Designing a nanobody against a DUF7716 domain-containing protein

The target is a DUF7716 domain-containing protein from Actinomycetes: MQSTLAEVLRTAAVLPWDHALYVSAGAGALTEETPVLVWDVDDVVDDGSDLPAAARALGYEYLIGIQDVRGVVENARAQRPAPTIADLLAALRYYVAHDAFISWR

The starting nanobody, numbered sequentially along its chain, is: QVQLVESGGGSVQPGESLRLSCQASGRGGRLFSMAWYRQAPGKQRELVARITIYLDPDYGDSAWGRFTISRDNTRNTVYLQMTSLNVEDTAVYYCNGERRYGGRGRSTEDYWGRGTQVTVSS

In silico complex, binder last:
């Protein structure tokens, strides 16, 4: 499934827990409009890359698992009752860069 | 294999600025993160700043808002802009790069440059 980071952040709770996000290797700074592939982490080609065929075809790399996206969103909502998509993106970017949840206090 | 080459080190007076550069070259994919570490004589190597391929920085305690890391993914180059330098900043500055492999990013490799000397003295 192809989507955007904004759409994934809006719908994280209903995305399959055993899927992950894949993004272009050349994405640069992540934005709300960054294209993402949402795919089963175990549906991989048998060549040692540990990547789905769809991700390889797009030149995409693993970004984050859906369970971790849900954790990011839940953690953000615990700190702000109605976080914007921009807030959720900031939390996601922080998590990817620091391997830890953002703190807004 | 990835080769990291630092440049921009030198001798300056307290209060002055320097800009360090580190260029990655060689075959095999892009580095997930690039970073600057430093080591003063008799001290442990410490993180100065790190930046991911997605351009999100993380700073060590020594940077204290005086240093800025940036990255040009098209040139495979990381920069450290250092301002308001003082004598405690005297150290060898090392470029580090981390490559992540695998679909879940489980495998990593670290690469280190040879370092560039920064000397701050009056």
């Amino acid at each position: 499934m192809q989507s955007t980071l904004a759409e994934v952040l809006r719908t994280a709770a209903v995305l399959p827990w055993d899927h992950a996000l894949y993004v272009s290797a050349g994405a640069g700074a992540l934005t709300e409009e960054t294209p993402v592939l949402v795919w089963d982490v175990d549906d991989v080609v048998d060549d040692g890359s540990d990547l789905p065929a769809a991700a390889r075809a797009l030149g995409y790399e693993y970004l984050i698992g859906i369970q971790d996206v849900r954790g990011v969103v839940e953690n953000a909502r615990a700190q702000r009752p109605a976080p914007t998509i921009a807030d959720l993106l900031a939390a996601l970017r922080y998590y990817v860069a620091h391997d830890a949840f953002i703190s807004w206090r | 294999q990835v080769q990291l080459v630092e440049s921009g080190g030198g001798s300056v007076q307290p209060g002055e600025s320097l800009r360090l550069s580190c260029q990655a070259s060689g075959r095999g994919g892009r580095l997930f993160s690039m970073a600057w570490y430093r080591q003063a004589p008799g001290k442990q190597r410490e993180l100065v700043a790190r930046i991911t391929i997605y351009l999100d920085p993380d700073y060590g305690d020594s940077a204290w808002g005086r240093f800025t890391i940036s990255r040009d993914n098209t040139r495979n180059t990381v920069y450290l802009q250092m301002t308001s330098l003082n004598v405690e900043d005297t150290a060898v500055y090392y470029c580090n790069g981390e490559r992540r492999y695998g679909g879940r990013g489980r495998s990593t490799e670290d690469y280190w440059g040879r370092g560039t000397q920064v000397t701050v003295s009056s």

All structures and outcomes described here are computed predictions, and none has been checked by experiment.

What happens when the binder takes the swaps F32→H and D58→E, given that F32 in CDR1 rests on target V96 and D58 in CDR2 on target H98? The mutant is predicted to bind worse, so the starting nanobody remains the working design. E58 still meets target H98, but H32 makes no lasting contact. The smaller, more polar ring is probably a poorer partner for valine.

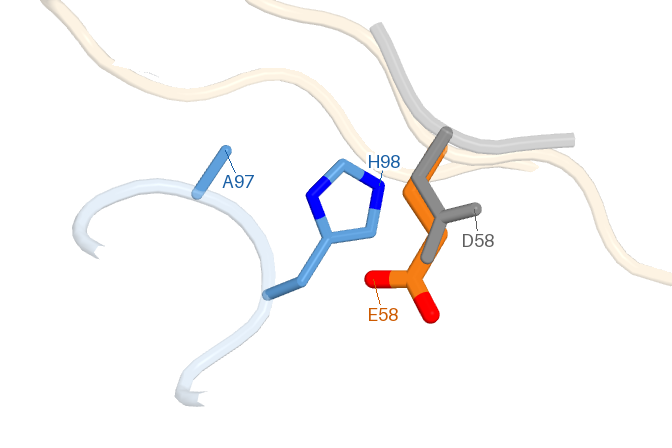
D58→E is shown near target A97 and H98, with the old side chain gray, the new one orange and target residues blue. These views use one predicted model apiece and draw its polar contacts as dashes; some don't hold up in repeat predictions, and the text doesn't count them.

How does the binder fare with F32→V and T52→S, which alter the side chains lying against target V96 and A97? Predicted affinity decreases sharply, and no reliable binding arrangement emerges. Both swaps remove nonpolar bulk, which may leave this patch of the target poorly covered.

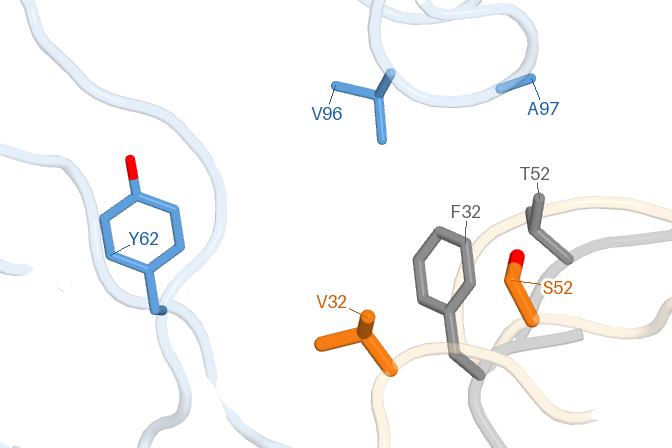
T52→S and F32→V appear with target Y62, V96 and A97.

Binder Y54 nestles among target V23, L30, L63 and V96, while G103 in CDR3 forms a backbone-to-backbone hydrogen bond with target S49. What follows from Y54→G and G103→P, together with F32→Y and D58→R at the contacts with target V96 and H98? The calculation strongly disfavors this mutant and cannot place it with confidence. Removing the tyrosine ring from its hydrophobic cluster is a plausible cause, although any of the swaps could contribute.

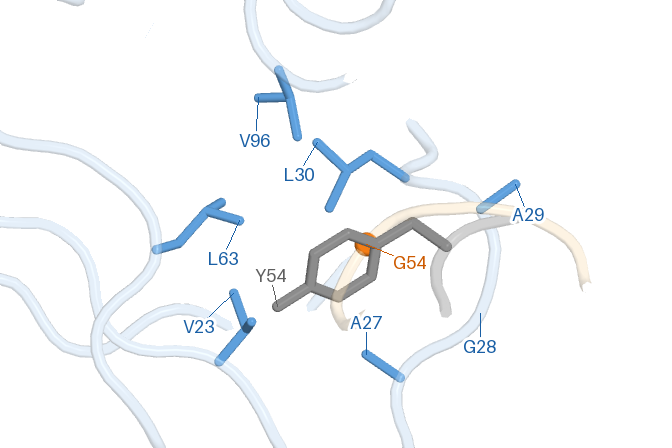
Y54→G is drawn with target V23, L30, L63 and V96.

What about R30→N, I53→Y, Y54→I and G103→R? Binder R30 lies on target A25 and forms a salt bridge with target E61, I53 grazes target A25 and G28, and Y54 and G103 make the contacts just described. The result is a large predicted loss, with no dependable model of the complex. Asparagine cannot supply the salt bridge, and isoleucine, though hydrophobic, may be the wrong shape to replace a flat ring.

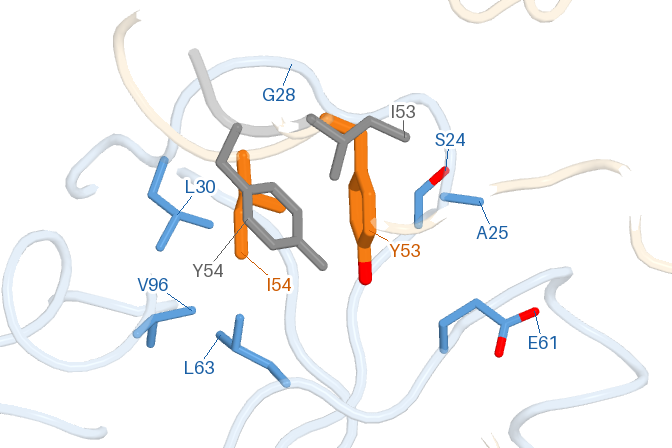
Y54→I and I53→Y are shown with target A25, G28, L30, L63 and V96.

Binder L55 leans on target G28, D56 forms a salt bridge with target R93, G102 brushes target S49 and D50, and G103 bonds to target S49. What do L55→M, D56→W, G102→N and G103→T do? The mutant is predicted to bind far worse, and its placement is uncertain. Trading a charge pair for a bulky tryptophan may be costly, and replacing both glycines may restrict how CDR3 bends.

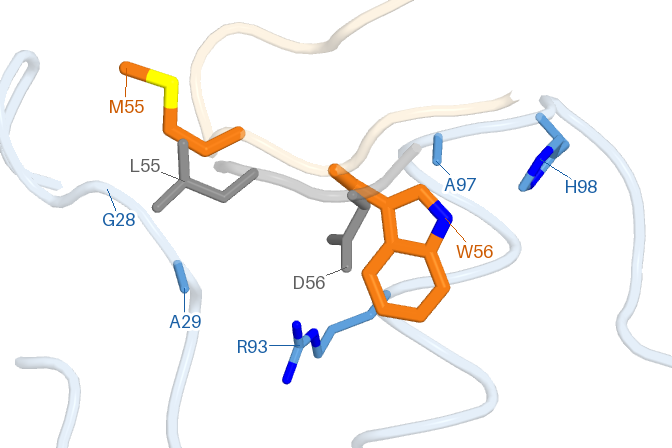
D56→W and L55→M appear with target G28, A29, R93 and A97.

Do T52→R and Y54→H suit the places where T52 meets target A97 and Y54 fills the hydrophobic cluster? They are heavily disfavored by the calculation, which finds no convincing fit. A long, charged arginine may crowd the space beside the alanine, while histidine offers less nonpolar surface than tyrosine.

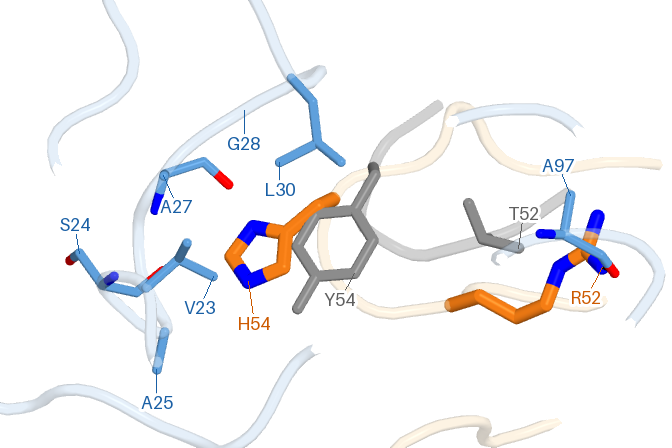
Y54→H and T52→R are drawn with target V23, G28, L30 and A97.

What is the effect of I53→E and G103→Q, where I53 only skims target A25 and G28 and G103 bonds to the backbone of target S49? Predicted affinity is essentially unchanged, and the swaps are not kept. Q103 hydrogen-bonds to target D42 and rests against target D50, while E53 puts a negative charge near target E61. The new contacts and the repulsion may cancel out.

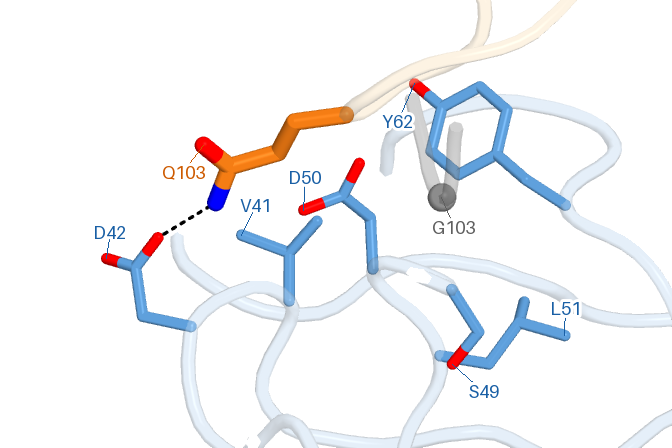
G103→Q is shown with target D42, S49, D50 and Y62.

G29 in CDR1 has no regular partner, and G102 makes only glancing contact with target S49 and D50. How do G29→A and G102→Y fare? They bring a predicted gain, and this mutant becomes the working design. A29 still has no partner, but Y102 lies against target E61 and Y62. That added surface probably outweighs the loss of the G103 bond to target S49 and of R104's packing against target Y62.

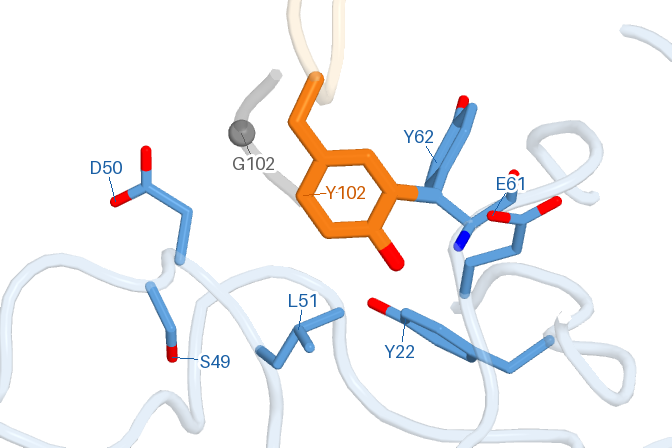
G102→Y appears with target S49, D50, E61 and Y62.

Binder R30 now hydrogen-bonds to the backbone of target A25 as well as pairing with target E61, and Y54 adds a hydrogen bond to that glutamate. I53 grazes target G28, and R104 has no stable contact. What comes of R30→K, I53→T, Y54→W and R104→L? Predicted affinity decreases steeply, and the binder shifts position. W54 still reaches much of the cluster and bonds to the backbone of target S24, while T53 meets target A25. However, K30 and W54 do not preserve the bonds to target E61, and W54 misses target V96, losses that may outweigh the new contacts.

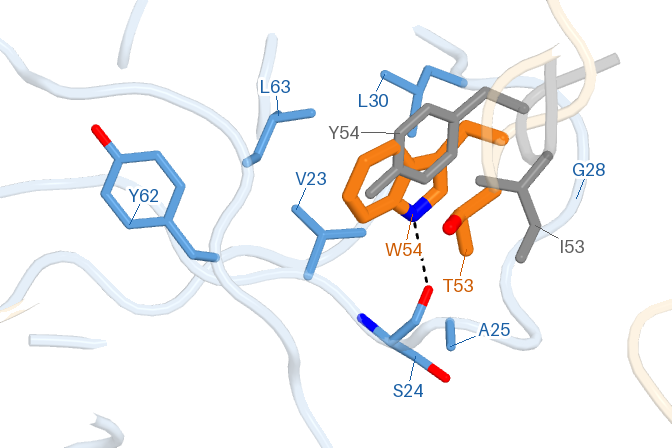
Y54→W and I53→T are drawn with target V23, S24, A25, L30, Y62 and L63.

In CDR2, L55 sits against target G28 and P57 has no persistent contact. What do L55→F and P57→E change? This mutant is predicted to bind better, so both swaps join the working design. F55 covers the same glycine, whose exposed backbone may suit a flat ring, and E57 finds no partner. Elsewhere, F32 reaches target A97, R50 hydrogen-bonds to that alanine's backbone, and D58 bonds to target H98. Either swap may help the loop settle against the target.

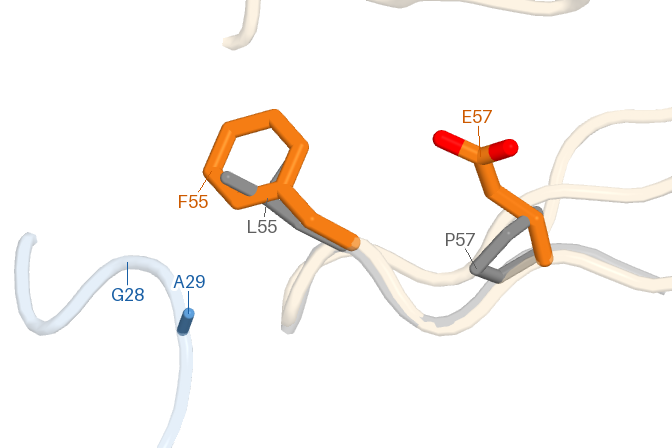
L55→F and P57→E are shown with target G28 and A29.

What if Y54→F removes the hydroxyl from the ring that bonds to target E61, while G103→Y replaces a glycine lightly touching target D50 and Y62? The pair is disfavored by the calculation. F54 keeps target V23, L30 and L63 but loses target E61 and V96, and Y103 rests on target D50. Binder R30 and R50 also lose their bonds to the target backbone. The hydroxyl may help position the binder, though its effect is not isolated here.

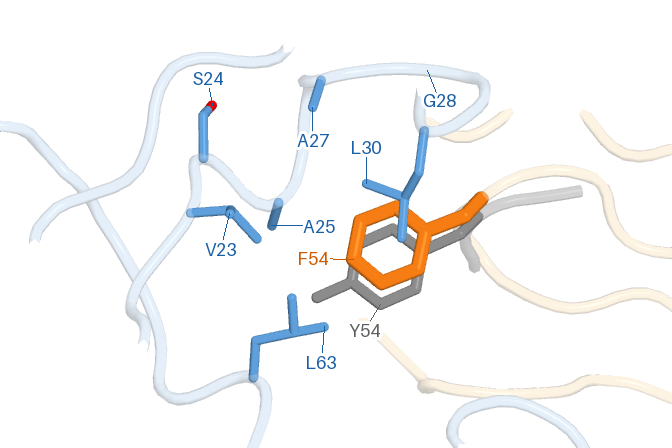
Y54→F appears with target V23, L30 and L63.

Binder T52 touches target A97, and Y102 lies against target E61 and Y62, hydrogen-bonding to the glutamate. Where do T52→L and Y102→P lead? A large predicted loss follows, with no trustworthy arrangement of the two proteins. Proline removes the aromatic ring and constrains the CDR3 backbone, a likely problem to which the larger leucine may add.

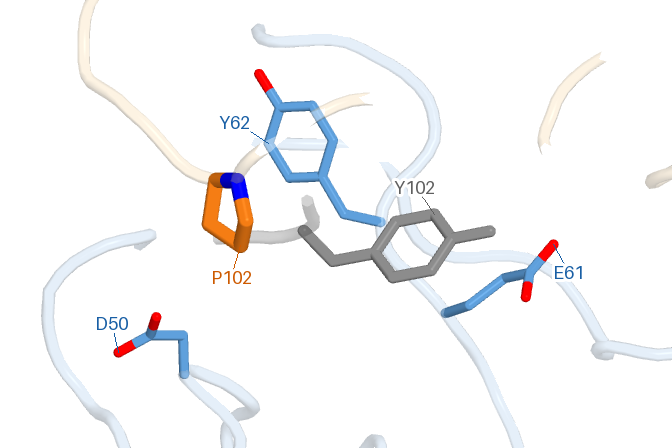
Y102→P is overlaid on the working design's pose, with target D50, E61 and Y62.

None of binder I53, R99, Y101 and D110 is in steady contact with the target at this point. What results from I53→K in CDR2 with R99→Q, Y101→F and D110→F in CDR3? Predicted affinity increases, and all four swaps are carried forward. Only K53 gains a direct partner, forming a salt bridge with target E61, the residue that glutamate at this position earlier faced with a like charge. Charge matching is the simplest explanation, but the CDR3 swaps could help indirectly.

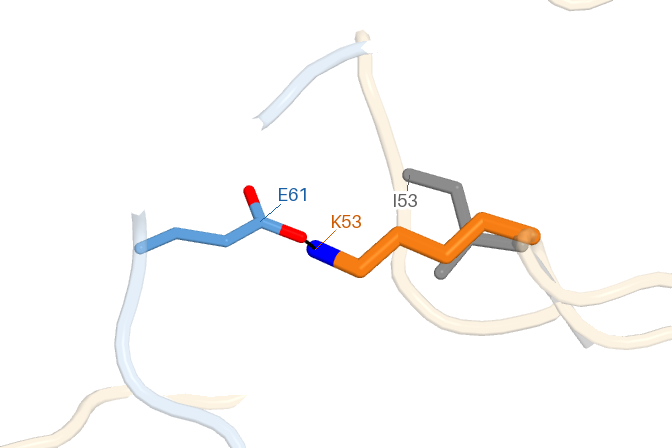
I53→K is drawn with target E61.

In this working design, R30 engages target A25 and E61, Y54 occupies the cluster, R100 bonds to the backbone of target V96 and A97, and Y102 leans on target Y62. How do R30→S, Y54→S, R100→I and Y102→I compare? The mutant is predicted to bind much worse and cannot be placed reliably. It probably gives up too much aromatic packing and polar bonding at once.

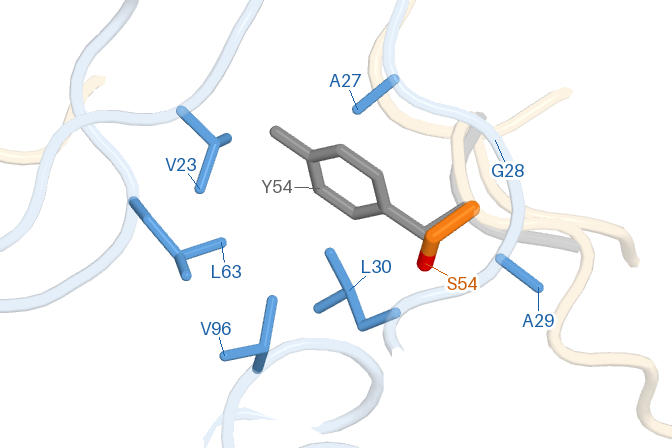
Y54→S is overlaid on the working design's pose, with target V23, L30, L63 and V96.

What happens with Y54→Q, F55→H, D58→Y and G103→E? Besides Y54 in its cluster, these replace F55 on target G28, D58 bonded to target H98, and G103 just reaching target D50. The calculation strongly disfavors the combination and yields no credible complex. More polar side chains at 54 and 55 may pack poorly, and E103 could be repelled by target D50.

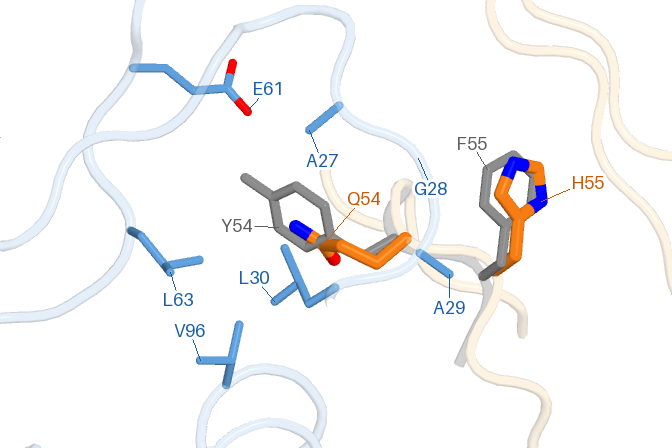
Y54→Q and F55→H are shown with target G28, L30, E61, L63 and V96.

Binder F32 spans target V96 and A97, and R50 hydrogen-bonds to the backbone of target A97. What do F32→M and R50→H do? Predicted affinity decreases. M32 retains only target V96, and H50 scarcely reaches target A97. Methionine seems to lack the ring's breadth, and histidine the arginine's length.

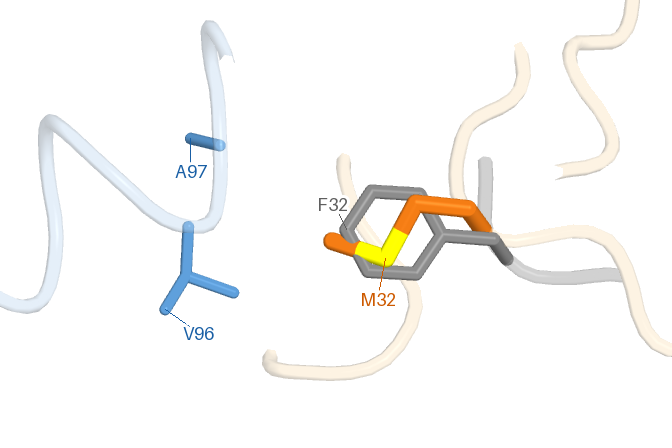
F32→M appears with target V96 and A97.

How do T52→L and D58→L fare in place of a threonine against target A97 and an aspartate bonded to target H98? The outcome is a predicted loss. L52 contacts target V96 and A97, and L58 contacts target A97 and H98, but the hydrogen bond to the histidine is gone. Despite some new contacts elsewhere, F32 and R50 lose their hold on target A97, and R100 its bond to target V96. The leucines may be displacing better interactions.

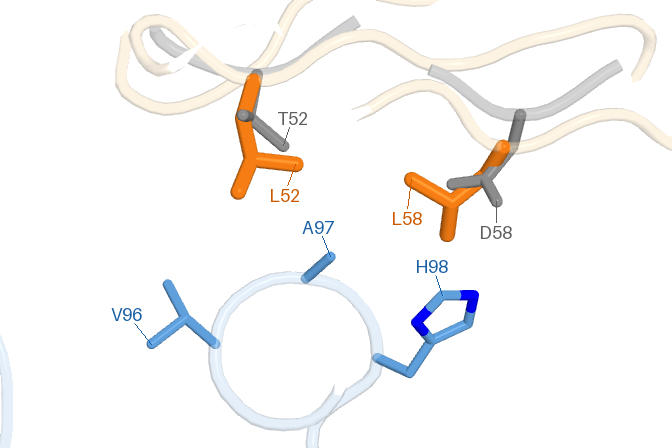
D58→L and T52→L are drawn with target V96, A97 and H98.

What follows from D56→N and Y102→F, where D56 pairs with target R93 and Y102 rests on target Y62? This mutant is predicted to bind worse. F102 keeps the ring contact, while N56 bonds to the backbone of target R93 and touches target A97 but forms no salt bridge. The missing charge is the likelier cause, although the tyrosine hydroxyl could matter too.

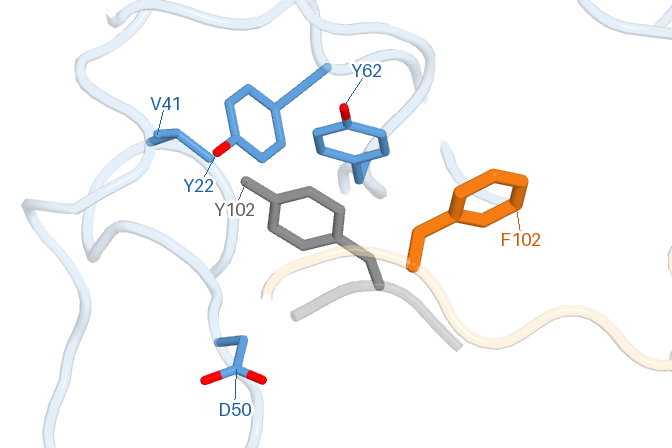
Y102→F is shown with target Y22, V41, D50 and Y62.

Binder R50 hydrogen-bonds to the backbone of target A97, and D58 both bonds to and presses against target H98. What is the effect of R50→W and D58→N? The swaps are disfavored by the calculation. W50 lies on target A97 and H98 without the backbone bond, and N58 keeps its hydrogen bond but not its packing. Added bulk again appears to be a poor substitute for a well-placed polar contact.

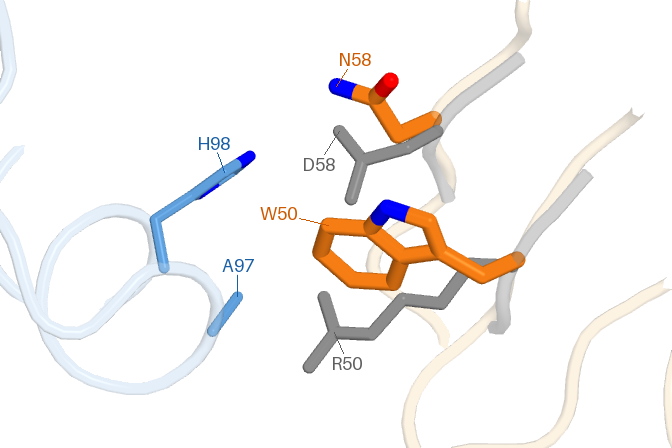
R50→W and D58→N appear with target A97 and H98.

The best design carries G29→A, I53→K, L55→F, P57→E, R99→Q, Y101→F, G102→Y and D110→F. It is predicted to bind far better than the starting nanobody, and its interface is modelled with confidence.

Its sequence is: QVQLVESGGGSVQPGESLRLSCQASGRGARLFSMAWYRQAPGKQRELVARITKYFDEDYGDSAWGRFTISRDNTRNTVYLQMTSLNVEDTAVYYCNGEQRFYGRGRSTEFYWGRGTQVTVSS

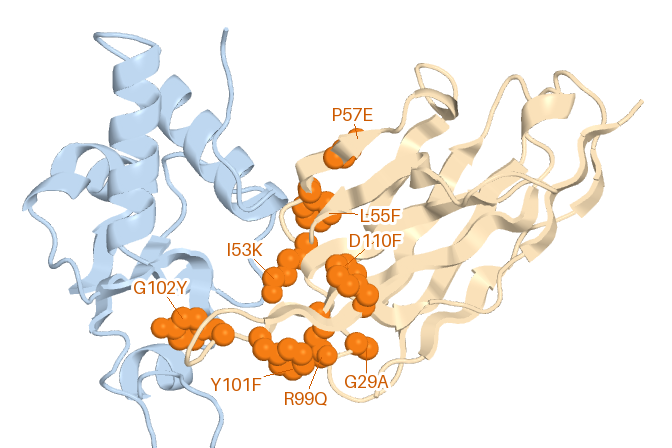
The whole final complex is shown with the target pale blue, the binder pale orange and the side chains that differ from the start as orange spheres.

Against this target, the predictions favor a tyrosine at binder position 54, with its ring among target V23, L30, L63 and V96 and a hydrogen bond to target E61. They also favor positive charges beside that glutamate, supplied by R30 and K53, and aromatic rings at 32, 55 and 102 to cover target V96 and A97, target G28 and target Y62, respectively. Along the target helix, the preferred binder residues are a compact T52 against target A97, an acidic D56 for target R93, D58 for target H98, and the long R50 and R100 to reach the backbone.

Because the swaps come in groups, these individual preferences are inferences. Taken together, the predictions argue against replacing Y54, giving up the ring at 32, putting proline at 102 or 103, removing the charge at 56, or trading the hydrogen bonds at 50 and 58 for hydrophobic bulk.